# Mutating an antibody Fv against a bacterial HNH endonuclease

The starting design is an antibody Fv with heavy (HC) and light (LC) variable domains, set against a bacterial HNH endonuclease, or possibly one domain of it. All structures and binding outcomes here are computed, and none has been checked by experiment.

Target: MSYQQKKDEVWDKDQTVRGKDPDLNRKDKLGNLIYKPSYGKNSPMGWEIDHSIPQSKGGTDHLNNLQPLNTIANRQKSNNKI

Starting design: VH: EVQLQQSGAELVKPGASVKLSCTASGFTITSYPIHWVKQRPEQGLEWIGRINRRKGDTKYDPKFQGKATITADTSSNTAYLQLSSLTSEDTAVYYCARVDDPIYWGQGTTLTVSS VL: DIVLTQSQKFMSTSVGDRVSVTCKASQNIDYGLAWYQQKPGQSPKALIYSASDRQSGVPDRFTGSGSGTDFTLTISNVQSEDLAEYFCQQLDSLPKTFGGGTKLEIK

Co-folded model of the target and the binder:
Amino acid sequence: MSYQQKKDEVWDKDQTVRGKDPDLNRKDKLGNLIYKPSYGKNSPMGWEIDHSIPQSKGGTDHLNNLQPLNTIANRQKSNNKI
Amino acid sequence: EVQLQQSGAELVKPGASVKLSCTASGFTITSYPIHWVKQRPEQGLEWIGRINRRKGDTKYDPKFQGKATITADTSSNTAYLQLSSLTSEDTAVYYCARVDDPIYWGQGTTLTVSS
Amino acid sequence: DIVLTQSQKFMSTSVGDRVSVTCKASQNIDYGLAWYQQKPGQSPKALIYSASDRQSGVPDRFTGSGSGTDFTLTISNVQSEDLAEYFCQQLDSLPKTFGGGTKLEIK
Repeated sequence: MSYQQKKDEVWDKDQTVRGKDPDLNRKDKLGNLIYKPSYGKNSPMGWEIDHSIPQSKGGTDHLNNLQPLNTIANRQKSNNKI
Repeated sequence: EVQLQQSGAELVKPGASVKLSCTASGFTITSYPIHWVKQRPEQGLEWIGRINRRKGDTKYDPKFQGKATITADTSSNTAYLQLSSLTSEDTAVYYCARVDDPIYWGQGTTLTVSS
Repeated sequence: DIVLTQSQKFMSTSVGDRVSVTCKASQNIDYGLAWYQQKPGQSPKALIYSASDRQSGVPDRFTGSGSGTDFTLTISNVQSEDLAEYFCQQLDSLPKTFGGGTKLEIK
């Protein structure tokens, strides 16, 4: 699976937003807006690939363990769990 | 390197049809939707529509429904814009573009509709 | 359709200056705005997407800001090659409309 194919498949897992173009705009599982071109950006609609089960606890890179998460929310998730 | 190479200028008569092409290199059109944009000096930039081969759908601005048909051929990595029933209002430069990161535009195709 | 208004059709500046181009959307588009540069005789070139995310290879003197309905492209330390027209486009919803453009002249 190419890097781009993996990013696309992870992107497709998240919720569409009524009235917005789903090619470019989605919500992560926490309800935060994400913008597909802003992958890896530390900006308001930036997002990254998140592990449902962390790698440190045996979580895999298999698609069923991966989801988009807004960069800011993912940073807050890490801070709150430390 | 990512590039969108568009077909050459067209001079056509009113009432005819024309099919413009946009060939991608450095990426596949199955991974990135291809958009089409019309530019005229007085009317600016107008989004025509886009084809998403990964999702298998095509979307148009309602103003171009019935005028424009967007298709793609994955074997040649080429998107097409067909314009029908040409009038002088269709005289413009037409661009194809990829708007997922990074954003790239083709070099444009000038279409002139003249009797 | 979402209307994007660039109220300044023409702007004039000097090399080394800071200039700001504005774009106002007719409704909330969150951060779904891109900025393009078009030089005479050329196709548009993307500068900014998602309101503030710089496209790879674009100098950091180009910055985008704003959200909701009010957006700004700021060019610091303007260079002579920045002579161009600047357009905004909303990518939030269909159809993906454009602003009317702002022509920047360099004295």

Numbering runs sequentially along each chain. Binder residues are marked HC or LC, and unmarked residues belong to the target.

The HC faces an acidic patch: HC Arg54 pairs with the helix residues Asp8 and Asp12, HC Lys55 with Asp12, and HC Arg50 with Asp23. Nearby, HC Asp100 pairs with Lys36. CDR-L3 lies along the target loop around Lys20 and Asp21, while CDR-L1, CDR-L2 and framework residue LC Tyr49 cover a surface that includes Tyr35, Pro37, Ser38, Pro44 and Met45.

## Round 1

Mutating HC Arg54 to Lys and LC Asp53 to Gln is predicted to impair binding. The variant cannot be placed reliably on the target. Lysine may span Asp8 and Asp12 less well than arginine's broad guanidinium, and glutamine may be too long for the aspartate's hydrogen bonds to Ser38 and Ser43. Either could be responsible.

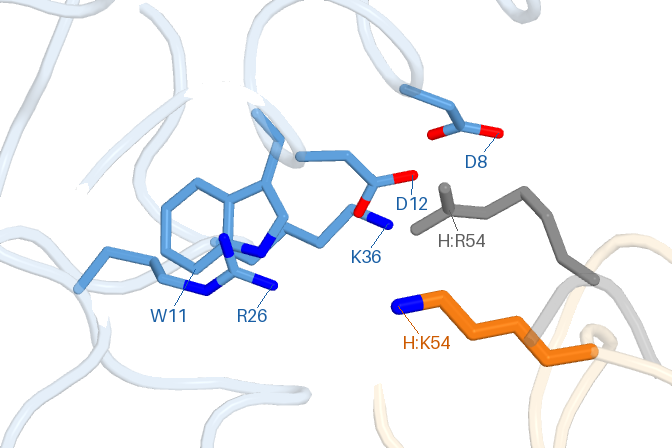
HC Arg54 to Lys near Asp8, Asp12 and Lys36, with the old side chain gray, the new one orange and target residues blue. Each close-up shows one of several predicted models, with close polar atoms joined by dashes; the text follows the consensus of the predictions, so the two can differ.

## Round 2

LC Asp92 to Asn leaves predicted binding about the same. The salt bridge to Lys20 becomes a hydrogen bond, the backbone bonds to Asp21 and Asn25 remain, and HC Asp101 picks up Lys7. The charge here seems dispensable. The starting design stays in place.

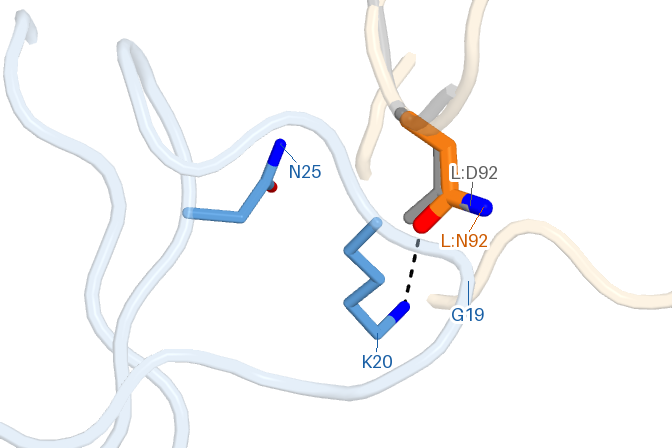
LC Asp92 to Asn beside Gly19, Lys20 and Asn25.

## Round 3

With HC Lys55 to Tyr, no real change in binding is expected. Tyrosine replaces the Asp12 salt bridge with packing and a hydrogen bond, and it bonds to Arg26, whose charge opposed the lysine. HC Arg54 loses its pairing with Asp8, so the changes may cancel. The tyrosine is not kept.

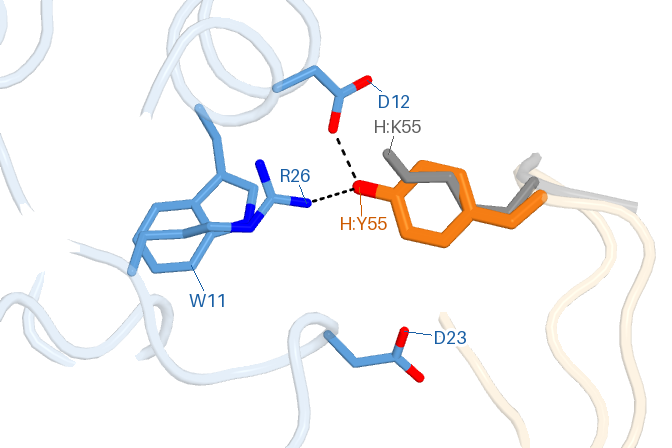
HC Lys55 to Tyr among Asp12, Asp23 and Arg26.

## Round 4

HC Asp100 to Val and HC Asp101 to Asn together give a predicted loss. No dependable binding geometry emerges. Valine cannot make the salt bridge to Lys36, a plausible cost, but the second mutation also alters the residue resting against Pro37.

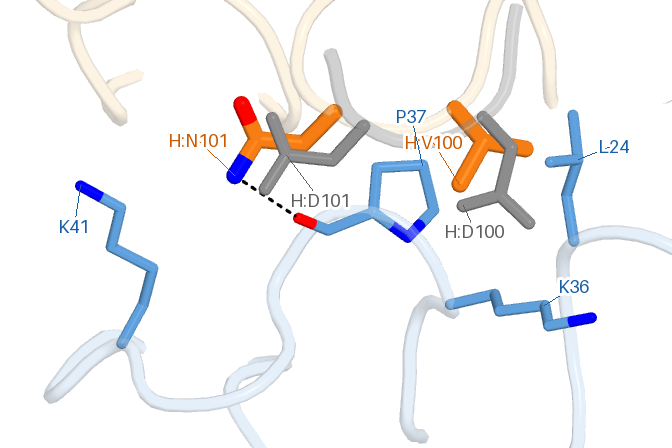
HC Asp100 to Val and HC Asp101 to Asn near Lys36 and Pro37.

## Round 5

The variant with HC Arg54 to Trp and LC Tyr49 to Trp is expected to be a weaker binder. Its placement is uncertain. One mutation removes the charge facing Asp8 and Asp12. The other enlarges a ring that lay against Tyr35, Pro37 and Ser38 and removes the hydroxyl available to bond with the Pro37 backbone.

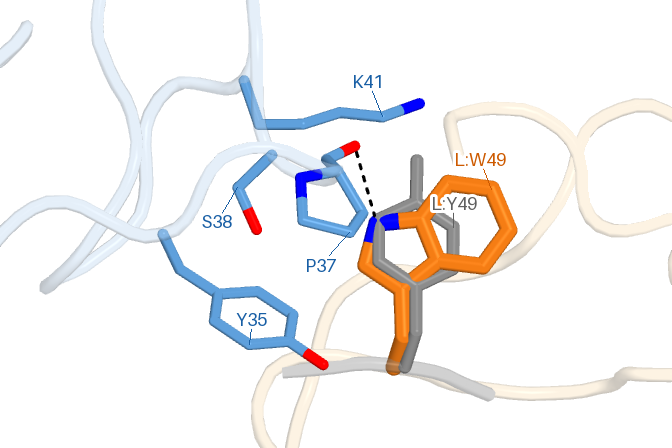
LC Tyr49 to Trp beside Tyr35, Pro37 and Ser38.

## Round 6

LC Asp30 to Met makes little predicted difference. Methionine still touches Leu33 but gives up the Lys20 salt bridge. Elsewhere, the HC gains contacts with Asp21 and Asp23 and loses those with Lys36 and Pro37. This looks like an even trade, and the aspartate stays.

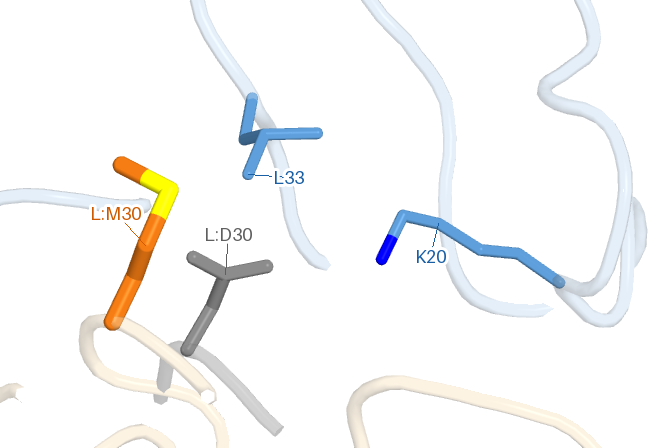
LC Asp30 to Met near Lys20 and Leu33.

## Round 7

LC Tyr49 to Trp with LC Asp53 to Arg brings a large predicted loss. The modelled complex is too uncertain to supply new contacts. Both side chains grow beside Ser38, and arginine puts a positive charge where aspartate touched Lys41, so crowding and repulsion are both possible.

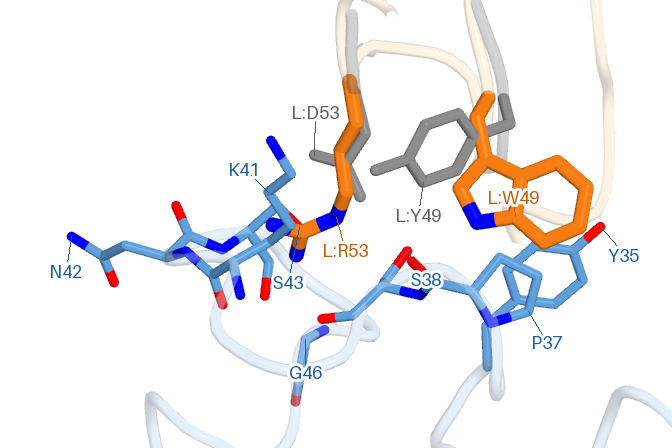
LC Tyr49 to Trp and LC Asp53 to Arg, laid onto the earlier design's pose near Pro37, Ser38, Lys41 and Ser43.

## Round 8

Combining LC Gly32 to Ala with LC Asp92 to Asn is predicted to improve binding. Where glycine made no steady contact, alanine's methyl group meets Tyr35, which LC Tyr49 now releases. LC Asn92 behaves as in round 2, and LC Ser93 gains a hydrogen bond to the Gly19 backbone.

Because the asparagine alone was neutral, the alanine probably makes the difference, perhaps by filling a small gap or stiffening its loop. Both mutations carry forward into the best design so far.

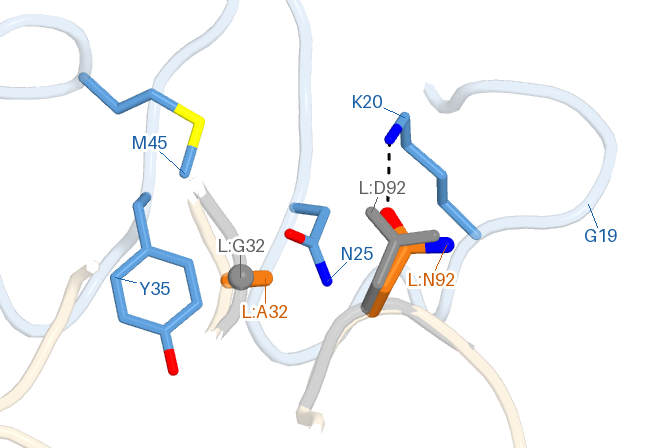
LC Gly32 to Ala and LC Asp92 to Asn with Gly19, Lys20, Asn25 and Tyr35.

## Round 9

HC Ser31 to Asn, HC Tyr32 to Leu, HC Asp101 to Phe and LC Tyr49 to Trp are together expected to give a much weaker binder. No trustworthy arrangement is found. The original HC residues grazed Gln4 and Asp8, hydrogen-bonded to Gln4 and paired with Lys7, respectively. Two bulkier side chains now occupy positions flanking Pro37 and may crowd it. Every variant with LC Trp49 has fared poorly, though always alongside other mutations.

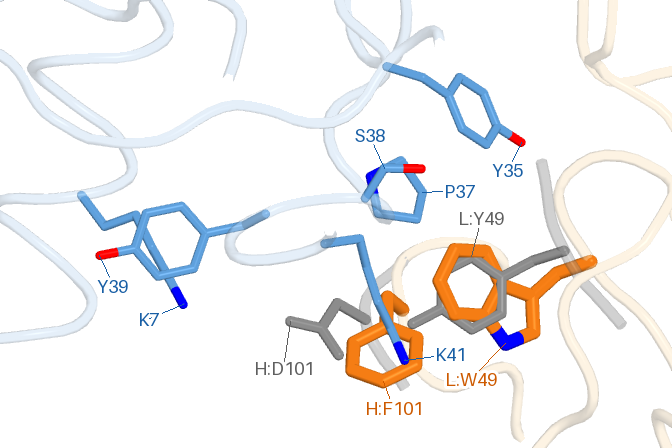
LC Tyr49 to Trp and HC Asp101 to Phe around Lys7, Pro37 and Ser38.

## Round 10

A predicted loss follows from HC Lys55 to Arg with LC Leu91 to Ile. Arginine pairs with Asp23 instead of Asp12 and remains near the like charge of Arg26. Isoleucine keeps Tyr35 and the backbone bond to Asn25 but loses Leu24. LC Ala32 also cedes Tyr35 to LC Tyr49, and LC Lys96 packs less against Asp21, suggesting a local shift.

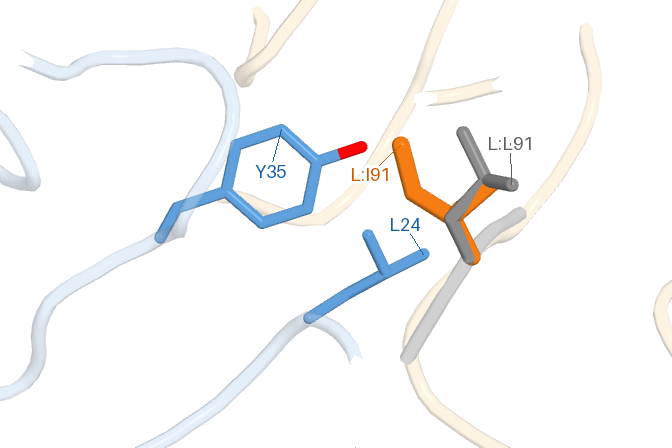
LC Leu91 to Ile beside Leu24 and Tyr35.

## Round 11

HC Tyr32 to Phe, HC Asn52 to Arg, LC Tyr31 to Leu and LC Leu91 to Val are jointly predicted to impair binding. Phenylalanine loses the hydrogen bond to Gln4, while arginine turns the bond to Asp23 into a salt bridge. Both LC replacements retain their predecessors' contacts. HC Arg54, however, loses its Asp12 salt bridge and Asp8 packing, and HC Asp100 approaches Asp8. Disruption of this charged patch may explain the result.

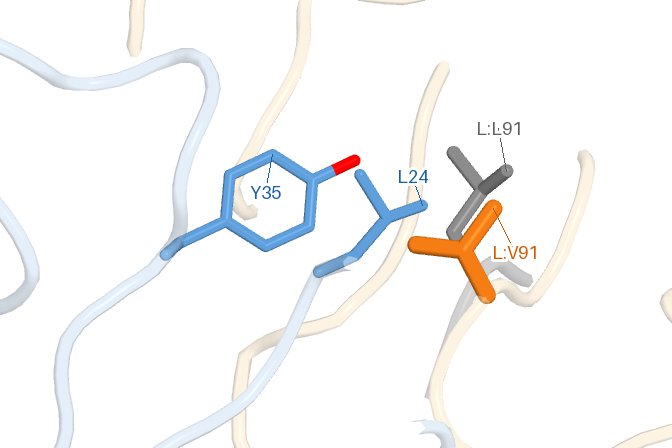
LC Leu91 to Val beside Leu24 and Tyr35.

## Round 12

LC Lys96 to Tyr yields a predicted gain. The salt bridge to Asp21 becomes a hydrogen bond, and the ring reaches Leu24. Tyrosine probably suits this spot because it serves a polar and a hydrophobic neighbour at once. HC Arg50 takes over the pairing with Asp21. The gain comes despite losing the LC Ala32 contact with Tyr35 and the LC Asn92 backbone bond to Asp21. This becomes the best design so far.

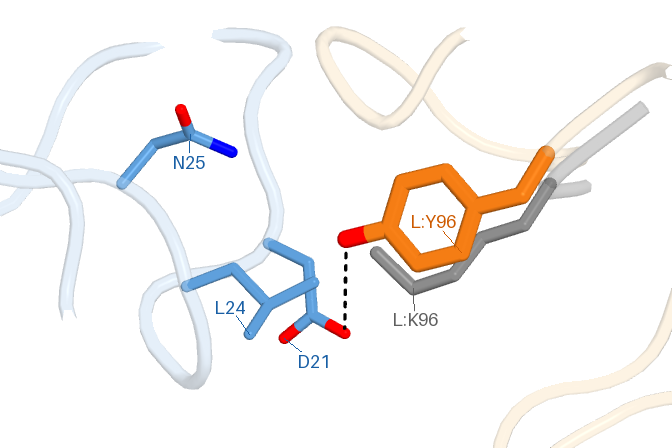
LC Lys96 to Tyr with Asp21, Leu24 and Asn25.

## Round 13

Changing LC Leu94 to Phe is expected to produce a weaker binder. Both side chains rest against Asp21, so the contacts do not explain the difference. Leucine stays.

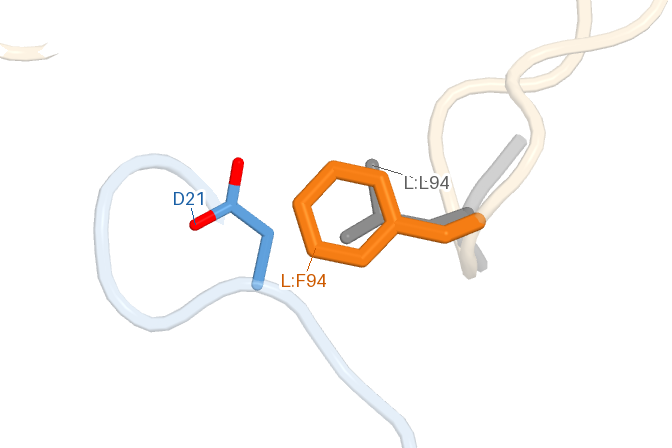
LC Leu94 to Phe next to Asp21.

## Round 14

HC Lys55 to His is predicted to be roughly neutral. In the best design so far, the lysine has no steady salt bridge and sits near Arg26. Histidine avoids that repulsion and hydrogen-bonds to Asp12 and Asp23, but HC Arg54 moves close to Lys36, possibly offsetting the benefit. It is not adopted.

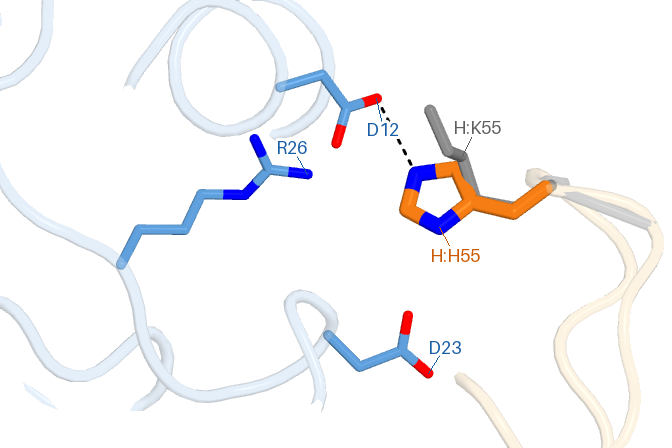
HC Lys55 to His among Asp12, Asp23 and Arg26.

## Round 15

Predicted binding holds about level with HC Lys55 to Arg. Arginine adds salt bridges to Asp21 and Asp23 and touches Pro22, while still facing Arg26. Extra contacts at this position seem to buy little, and lysine is retained. The result casts suspicion on LC Ile91 in round 10, although the background has since changed.

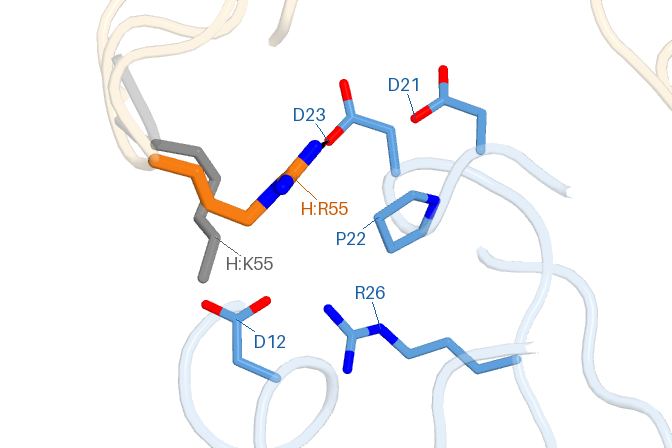
HC Lys55 to Arg near Asp21, Pro22, Asp23 and Arg26.

## Round 16

With HC Tyr32 to Thr, HC Arg53 to Leu, HC Asp101 to Ala and LC Leu91 to Gly, the design is expected to be a stronger binder. Threonine gives up Gln4, HC position 53 makes no steady contact before or after, and alanine still touches Pro37. Glycine sheds the packing against Leu24 and Tyr35 but keeps the backbone bond to Asn25.

LC Ala32 regains Tyr35 and HC Lys55 pairs with Asp23, while HC Arg50 releases Asp21 and HC Asp100 nears Asp8. Smaller side chains may let the surfaces settle together, but no single mutation can be credited. All four are kept.

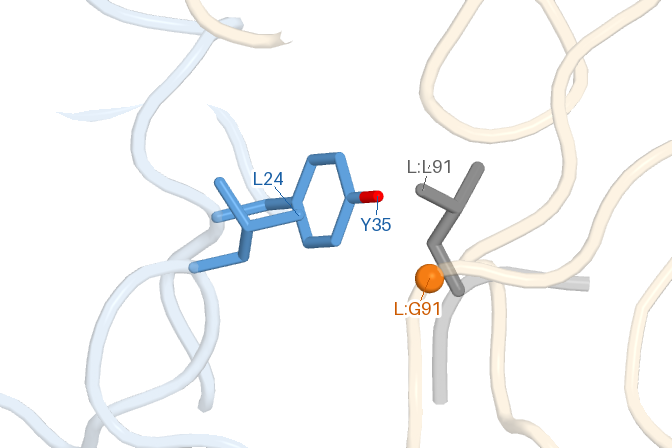
LC Leu91 to Gly beside Leu24 and Tyr35.

## The final design

The round 16 design is the best overall, with a confidently modelled interface and a large predicted gain over the start. It carries HC Thr32, HC Leu53, HC Ala101, LC Ala32, LC Gly91, LC Asn92 and LC Tyr96.

Final design: VH: EVQLQQSGAELVKPGASVKLSCTASGFTITSTPIHWVKQRPEQGLEWIGRINLRKGDTKYDPKFQGKATITADTSSNTAYLQLSSLTSEDTAVYYCARVDAPIYWGQGTTLTVSS VL: DIVLTQSQKFMSTSVGDRVSVTCKASQNIDYALAWYQQKPGQSPKALIYSASDRQSGVPDRFTGSGSGTDFTLTISNVQSEDLAEYFCQQGNSLPYTFGGGTKLEIK

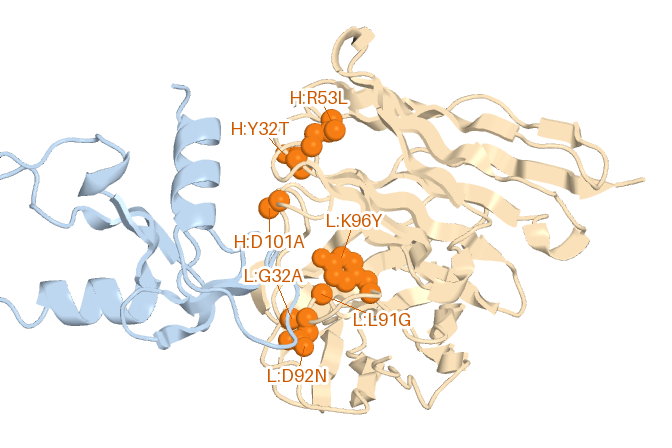
The whole final complex, with the target pale blue, the binder pale orange and side chains that differ from the start as orange spheres.

## What this target wants

The predictions favor positive charge facing the acidic patch, with HC Arg54 at Asp8 and Asp12 and HC Arg50 at Asp23. HC position 55 is permissive, accepting lysine, arginine, histidine or tyrosine. HC Asp100 supplies the partner for Lys36.

On the LC, they favor Tyr96 between Asp21 and Leu24, a small Ala32 against Tyr35, and backbone hydrogen bonds from positions 91 to 93 to the target's Gly19, Asp21 and Asn25. LC Tyr31 covers Pro44 and Met45, and the short, polar LC Asp53 bonds to Ser38 and Ser43. Either salt bridge to Lys20, from LC position 30 or 92, appears individually expendable.

The predictions disfavor phenylalanine at LC position 94. On weaker evidence, since these changes came only in combinations, they also argue against replacing HC Arg54, HC Asp100 or LC Asp53, adding bulk around Pro37, and placing isoleucine or valine at LC position 91.